The target was the anti-sigma factor antagonist from Chlamydiota.

Target sequence: MGVGLRIELEEVEQRVILRIDGRIDAASAPILDRKINSLIDEQHTHLILDFTRTDYLSSAGMRVLLSAIKKLKPQKGGVVLFGASEEVLEVIRMAGFDKIFRIYSSEKEALQHQSPSK

Starting minibinder sequence: GEEEEEDDSLSKEDLKAIIRAALERIEEKIKEESDDEEGKIIIRLLEKVLEEGSIEAWLEAYRHANNRFGRIADILELLGVLLREFKEEEEEEE

Computed backbone of the complex, before any changes:
Amino acid sequence: MGVGLRIELEEVEQRVILRIDGRIDAASAPILDRKINSLIDEQHTHLILDFTRTDYLSSAGMRVLLSAIKKLKPQKGGVVLFGASEEVLEVIRMAGFDKIFRIYSSEKEALQHQSPSK
Amino acid sequence: GEEEEEDDSLSKEDLKAIIRAALERIEEKIKEESDDEEGKIIIRLLEKVLEEGSIEAWLEAYRHANNRFGRIADILELLGVLLREFKEEEEEEE
Repeated sequence: MGVGLRIELEEVEQRVILRIDGRIDAASAPILDRKINSLIDEQHTHLILDFTRTDYLSSAGMRVLLSAIKKLKPQKGGVVLFGASEEVLEVIRMAGFDKIFRIYSSEKEALQHQSPSK
Repeated sequence: GEEEEEDDSLSKEDLKAIIRAALERIEEKIKEESDDEEGKIIIRLLEKVLEEGSIEAWLEAYRHANNRFGRIADILELLGVLLREFKEEEEEEE
């Protein structure tokens, strides 16, 4: 089977963007979890996830995002998303997670609403 | 500081709001897609979860959803994890 998920890190205007390409399912969710936790360990408190090329988001992926938010909120940080497809948005909304994620249509909007980490 | 209540962080009340919103959206989805007896049973059970926080009602709703509503069953499984986290936190405070 293919790789399924690639994540590239890019710093833009002192913010870290995780560019996600592929599927976030039970097999690949640990890859995302490890990248996010590494960034949190490096003291990044504001994470921006680019879902433009994300094909699928499972409940395992949703759990990874929830864990990240729970770690970041006490530090006044958080997770924002942009570029998600209608299919992925439906999953997020049905789980009620639109109450805890800020979701934007574009990278520009996400950057305008996210404070620099430091 | 010593005061921790004025932060906008994820609280037990926030988690309850997430669960309530999700269950209401699931209920609406079932009403749109189903008029059969299984869907009506699930809706009644989800209303008990919303009103009472009943883990037994949630488990029964999940079992019915797993038979016919696979995506909804996946979402209910995630919500079950959140519900159990609330229970564990209550026990630790004692």

All structures and outcomes here were computed by a predictive model, and none was measured in an assay.

## Variant 1: D7Y

D7Y replaced the binder's Asp7, a loop residue lying against the target's Lys76. With this replacement, predicted binding held steady, and the starting design remained the reference, the best design so far. Tyr7 rested on the target's Lys73 instead, apparently an even trade of one lysine for another.

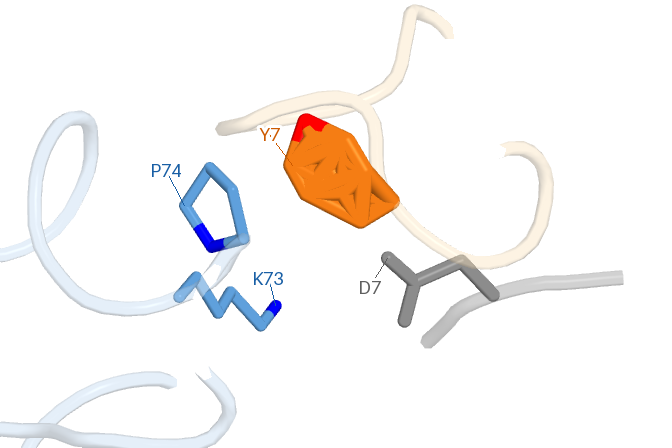
D7Y near the target's Lys73 and Pro74, with the old binder overlaid on the new pose, the old side chain gray, the new one orange and target residues blue. Only one of the repeated predictions is pictured each time, with dashes for its possible hydrogen bonds; a bond that most other predictions lack is treated as absent in the text.

## Variant 2: I26Y and K29F

In binder helix 1, Ile26 and Lys29 both touched the target's Met94, and Lys29 formed a salt bridge with its Glu90. For the pair, the predicted verdict was unfavorable, and both were dropped. The binder could not be placed reliably. Losing the charge pair or crowding Met94 with aromatic rings might have been responsible.

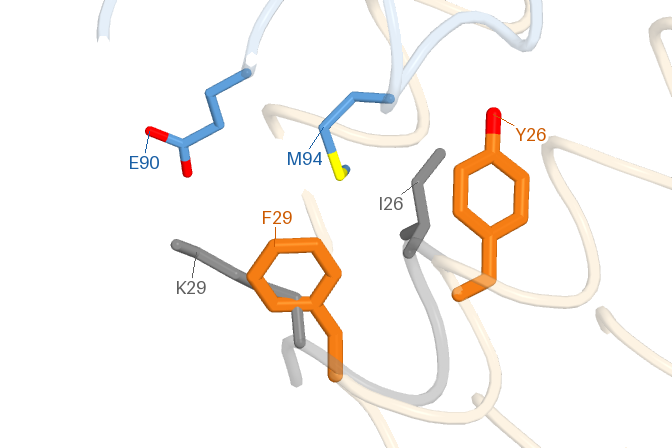
K29F and I26Y with the target's Glu90 and Met94.

## Variant 3: L78I

Leu78, in binder helix 4, leaned on the target's Phe97. In the presence of L78I, predicted binding appeared greatly enhanced, and this variant became the reference. The pose shifted, and Ile78 nestled among the target's Ser59, Met62, Val91, Ala95 and Phe97. Binder Glu77 also reached target Ser59, and binder Leu82 reached target Ile100. Isoleucine is the same size as leucine but branches nearer the backbone, a shape that probably suited this largely hydrophobic pocket.

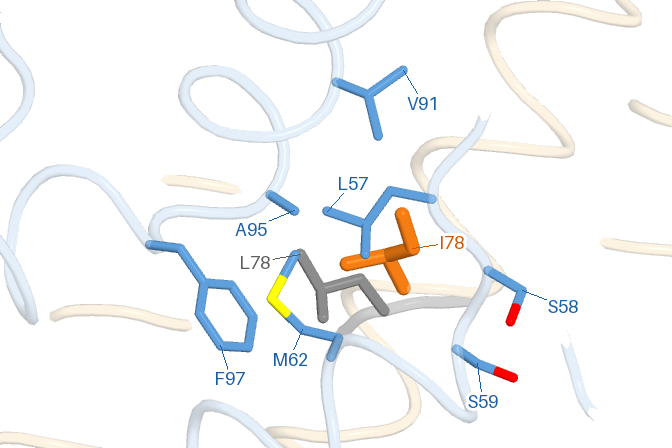
L78I among the target's Leu57, Ser58, Ser59, Met62, Val91, Ala95 and Phe97, with the old binder overlaid on the new pose.

## Variant 4: A21T

Ala21, in binder helix 1, had no consistent target contact in the reference. The predicted affinity with A21T trailed that of the reference, which was retained. Thr21 only grazed the target's Lys99, while binder Arg71 lost its salt bridge to target Glu90 and binder Leu82 left target Ile100. The branched side chain may have unsettled the helix or its seating.

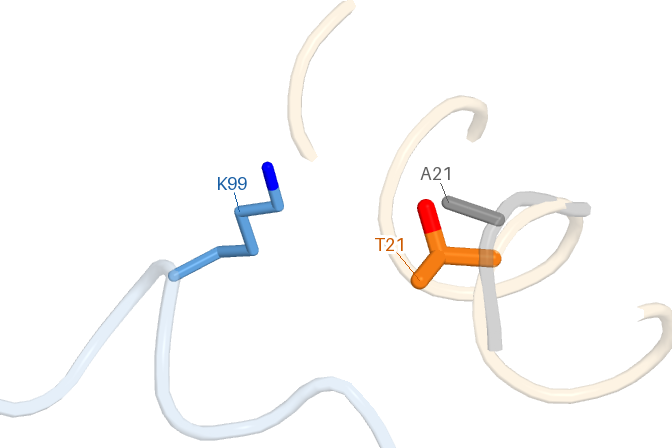
A21T beside the target's Lys99.

## Variant 5: D8N and S9G

In the binder's N-terminal loop, Asp8 brushed the target's Lys73 and Ser9 had no regular partner. With both replacements in place, the binder was predicted to underperform the reference, so neither was kept. Both new residues skimmed the target's Lys73, and Asn8 its Pro74 too. Binder Glu77 and Leu82 lost target Ser59 and Ile100, respectively, which may have mattered more, though the link to the loop was unclear.

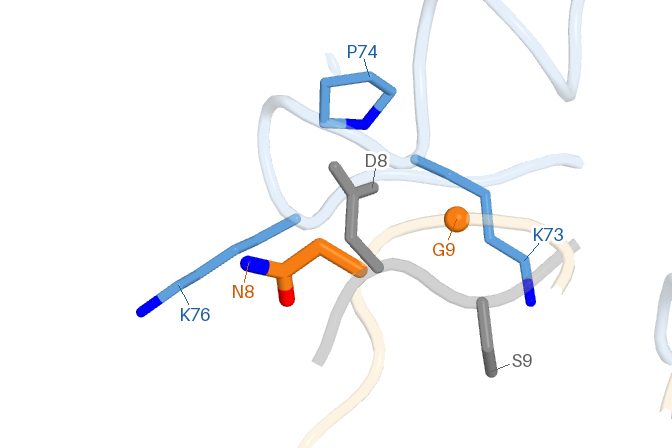
D8N and S9G with the target's Lys73, Pro74 and Lys76.

## Variant 6: I78W

Binder Ile78 filled the pocket lined by the target's Ser59, Met62, Val91, Ala95 and Phe97. With I78W, predicted binding weakened sharply, and isoleucine stayed. No dependable pose emerged. Tryptophan was probably too bulky for a site that had distinguished even leucine from isoleucine.

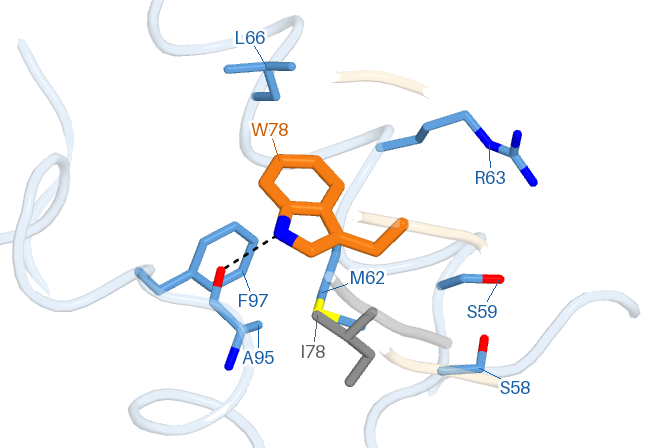
I78W with the target's Ser58, Ser59, Met62, Arg63, Leu66, Ala95 and Phe97.

## Variant 7: L82M

Leu82, a turn further along binder helix 4, touched the target's Leu66, Phe97 and Ile100. The computed binding verdict on L82M was strongly unfavorable, and the reference stood. Of those partners, Met82 kept only Phe97. Its flexible, unbranched chain likely covered the patch less well than leucine's forked tip.

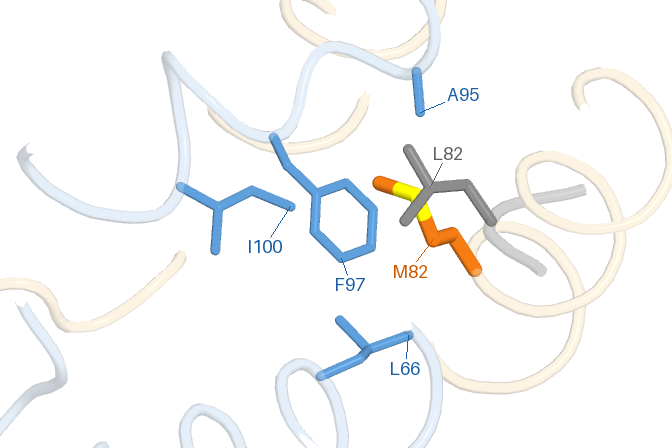
L82M with the target's Leu66, Ala95, Phe97 and Ile100.

## Variant 8: I18V and D74H

Ile18, in binder helix 1, lay against the target's Gly96, Lys99 and Ile100, while Asp74, in helix 4, grazed its Tyr56. With both replacements, predicted binding appeared much enhanced, making this the new reference.

Val18 kept Gly96 and Lys99. His74 sat against the target's Tyr56 and Val91 and hydrogen-bonded to its Leu57 backbone. Binder Arg25 and Glu77 gained hydrogen bonds to the backbones of target Met94 and Ser59, respectively. Histidine's ring offers both a flat surface and hydrogen bonding, a plausible advantage here, but neither replacement was tested alone.

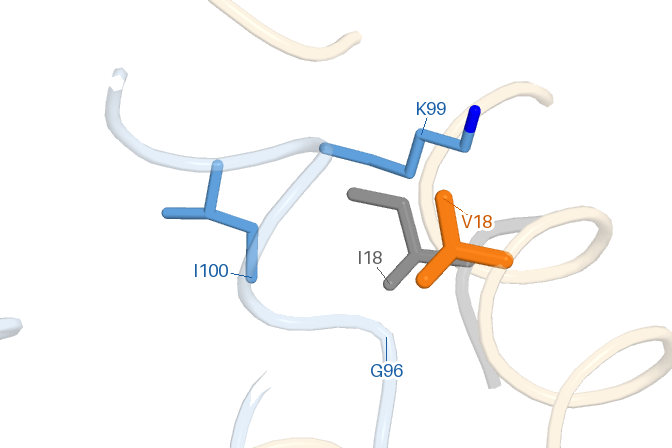
I18V with the target's Gly96, Lys99 and Ile100.

## Variant 9: D7P and A22G

Binder Asp7 now had no lasting target contact, while Ala22, in helix 1, rested on the target's Ala95. The affinity predicted for this pair fell far short of the reference, and both were discarded. Pro7 made a backbone hydrogen bond to the target's Lys73, but Gly22 merely skimmed its Met94, Ala95 and Gly96. The hydrogen bonds from binder Arg25 and Glu77 to the Met94 and Ser59 backbones disappeared. Glycine removes a methyl group and tends to destabilize helices, a possible cause, though proline may have contributed.

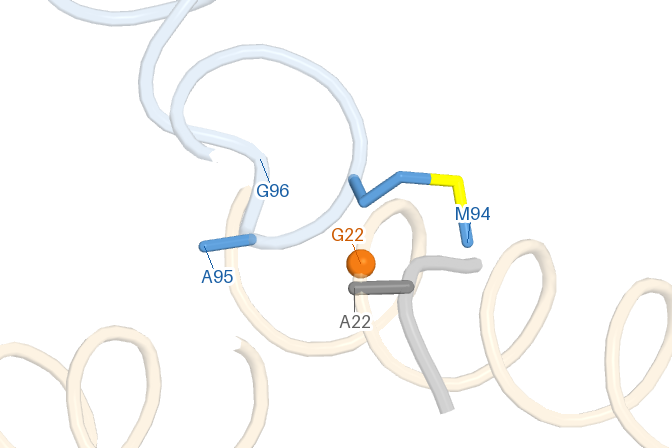
A22G with the target's Met94, Ala95 and Gly96.

## Variant 10: H74M and L82Y

Binder His74 engaged the target's Tyr56, Leu57 and Val91, and Leu82 its Phe97 and Ile100. With these replacements in place, the binder was predicted to fall well behind the reference, and neither was adopted. Met74 only brushed Val91 and lost the Leu57 hydrogen bond, while Tyr82 exchanged Ile100 for the target's Leu66. Losing histidine's ring or adding tyrosine's bulk could each have hurt.

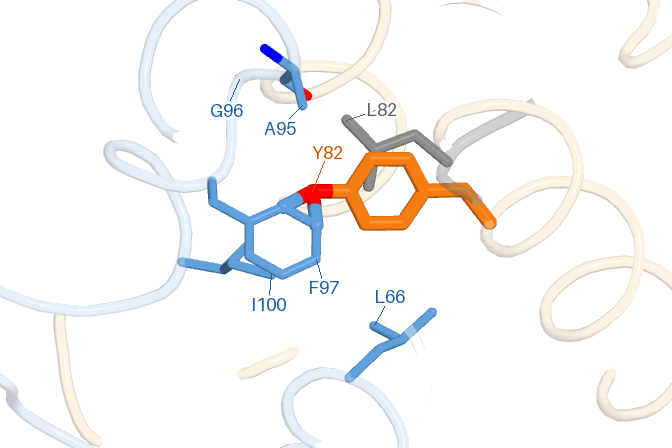
L82Y with the target's Leu66, Ala95, Gly96, Phe97 and Ile100.

## Variant 11: A17D

Ala17, in binder helix 1, had no regular target partner. With A17D, predicted binding stayed level and the reference was unchanged. Asp17 found no partner either, so the charge probably sat clear of the interface.

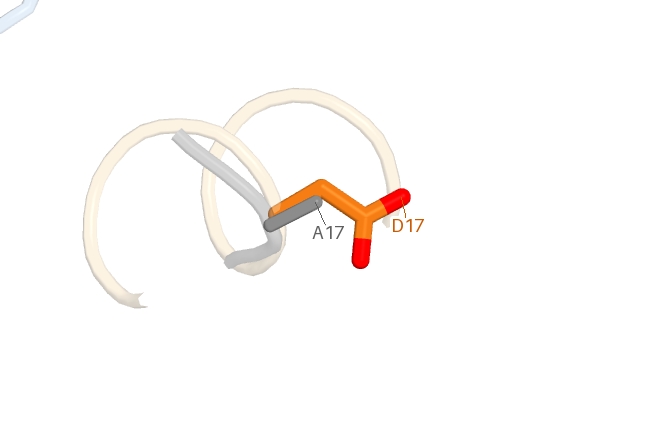
A17D, with no target residue close enough to draw.

## Variant 12: E3L and E77K

Binder Glu3, in the loop, had no stable contact, while Glu77, in helix 4, touched the target's Ser59 and hydrogen-bonded to its side chain and backbone. The predicted verdict on the pair was neutral, and neither was carried forward. Leu3 stayed unengaged. Lys77 still touched Ser59 without the hydrogen bonds, and binder Val81 lost target Met62. Those bonds were perhaps dispensable, as exposed ones competing with water often are.

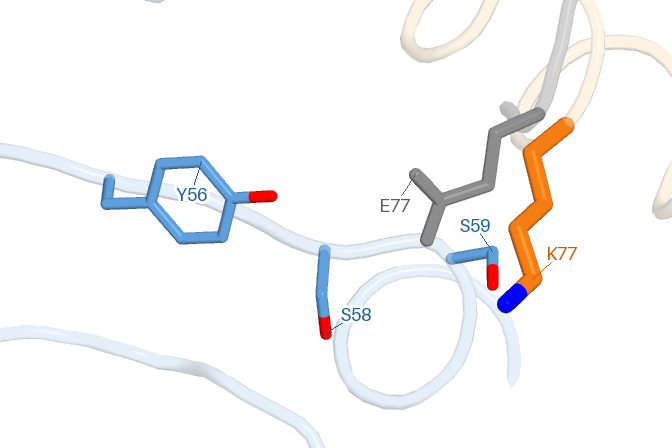
E77K with the target's Tyr56, Ser58 and Ser59.

## Variant 13: L82I

Binder Leu82 lay across the target's Phe97 and Ile100. In the presence of L82I, predicted binding appeared diminished, so leucine remained. Ile82 touched the target's Leu66 and Phe97 but missed Ile100, and binder Ile75 lost target Val91. The branching that suited position 78 seemed to fit less well here.

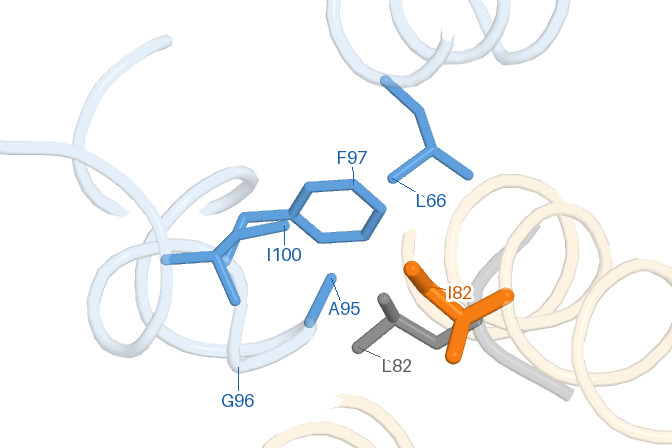
L82I with the target's Leu66, Ala95, Gly96, Phe97 and Ile100.

## Variant 14: E13R and L82A

Glu13, in binder helix 1, had no consistent contact, whereas Leu82 touched the target's Phe97 and Ile100. The pair's predicted affinity trailed that of the reference, and both were set aside. Arg13 gained no partner, and Ala82 retained only Phe97. Alanine was probably too short to reach Ile100, which every replacement at 82 had lost, although an effect of E13R could not be excluded.

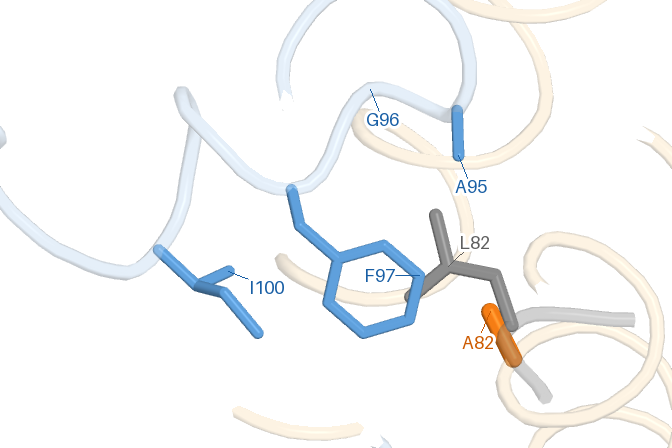
L82A with the target's Ala95, Gly96, Phe97 and Ile100.

## Variant 15: E3K and D7T

Neither Glu3 nor Asp7, both in the binder's loop, had a persistent target contact. With both replaced, the binder was predicted to match the reference, which was kept. Lys3 remained free, and Thr7 lay against the target's Arg102, a peripheral contact that seemed to add little.

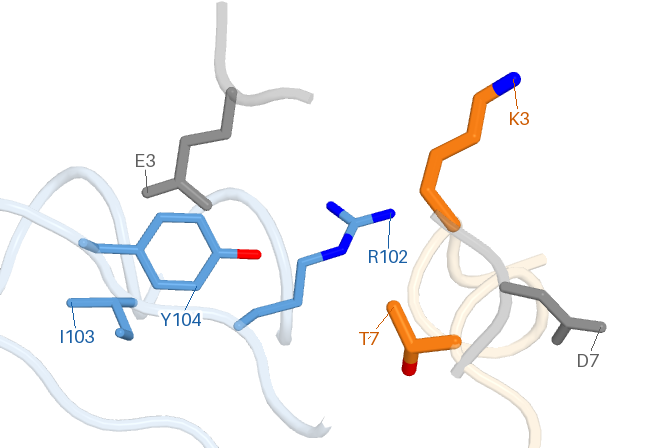
D7T and E3K with the target's Arg102, Ile103 and Tyr104.

## Variant 16: D8N

Binder Asp8 had no settled target contact in this reference. With D8N alone, predicted binding held steady, and the replacement was not retained. Asn8 just brushed the target's Arg102, suggesting that the charge here mattered little.

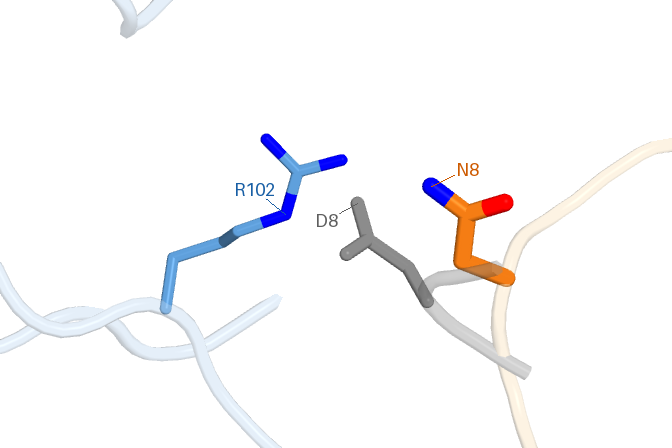
D8N near the target's Arg102.

## Variant 17: S9G and E89V

Binder Ser9 rested on the target's Lys73, while Glu89, in helix 4, had no regular partner. The predicted verdict on the pair was favorable, and it became the reference. Gly9 lightly touched the target's Lys99 and Ile100, and Val89 made no lasting contact. These contacts did not explain the gain, and since S9G had also been part of the unfavorable variant 5, glycine could not be credited alone.

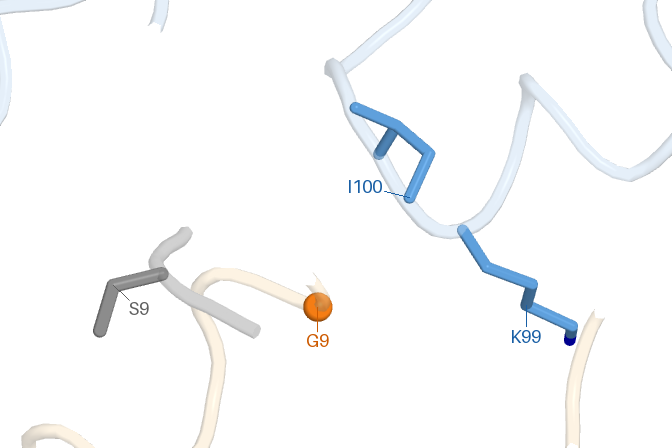
S9G with the target's Lys99 and Ile100, with the old binder overlaid on the new pose.

## The final design

Variant 17 was the overall best, carrying S9G, I18V, D74H, L78I and E89V. Its modelled interface was confident, and its predicted binding far exceeded that of the start.

Final sequence: GEEEEEDDGLSKEDLKAVIRAALERIEEKIKEESDDEEGKIIIRLLEKVLEEGSIEAWLEAYRHANNRFGRIAHILEILGVLLREFKEVEEEEE

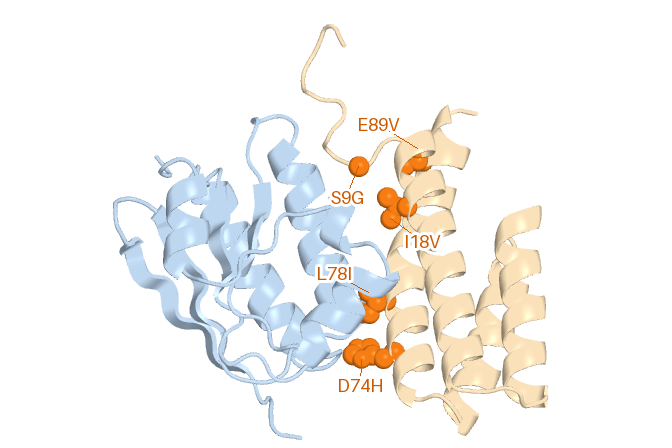
The final complex, with the target pale blue, the binder pale orange and side chains that differ from the start as orange spheres.

## What the target wanted

The predictions favored closely fitted aliphatic side chains on binder helix 4: isoleucine at 78, in the pocket around the target's Met62, Val91, Ala95 and Phe97, and leucine at 82, spanning its Phe97 and Ile100. Binder Ile75, Leu79 and Val81 extended this hydrophobic face. Histidine at 74, against the target's Tyr56 and Leu57, was favored together with valine at 18, over its Gly96 and Lys99.

The best model also kept binder Ala22 on target Ala95 and binder Arg25 bonded to the backbone of target Arg93 and Met94. Salt bridges bordered the site, from binder Lys29 to target Glu90, Arg71 to target Glu87 and Glu90, and Glu85 to target Lys70, though none was tested by a single replacement.

The predictions argued against tryptophan at 78, threonine at 21 and every tested departure from leucine at 82. Aromatics at 26 and 29, glycine at 22 and methionine at 74 were also suspect, but were seen only in paired replacements. Most changes confined to the N-terminal loop made little predicted difference, so the fit of the hydrophobic face appeared to deserve attention first.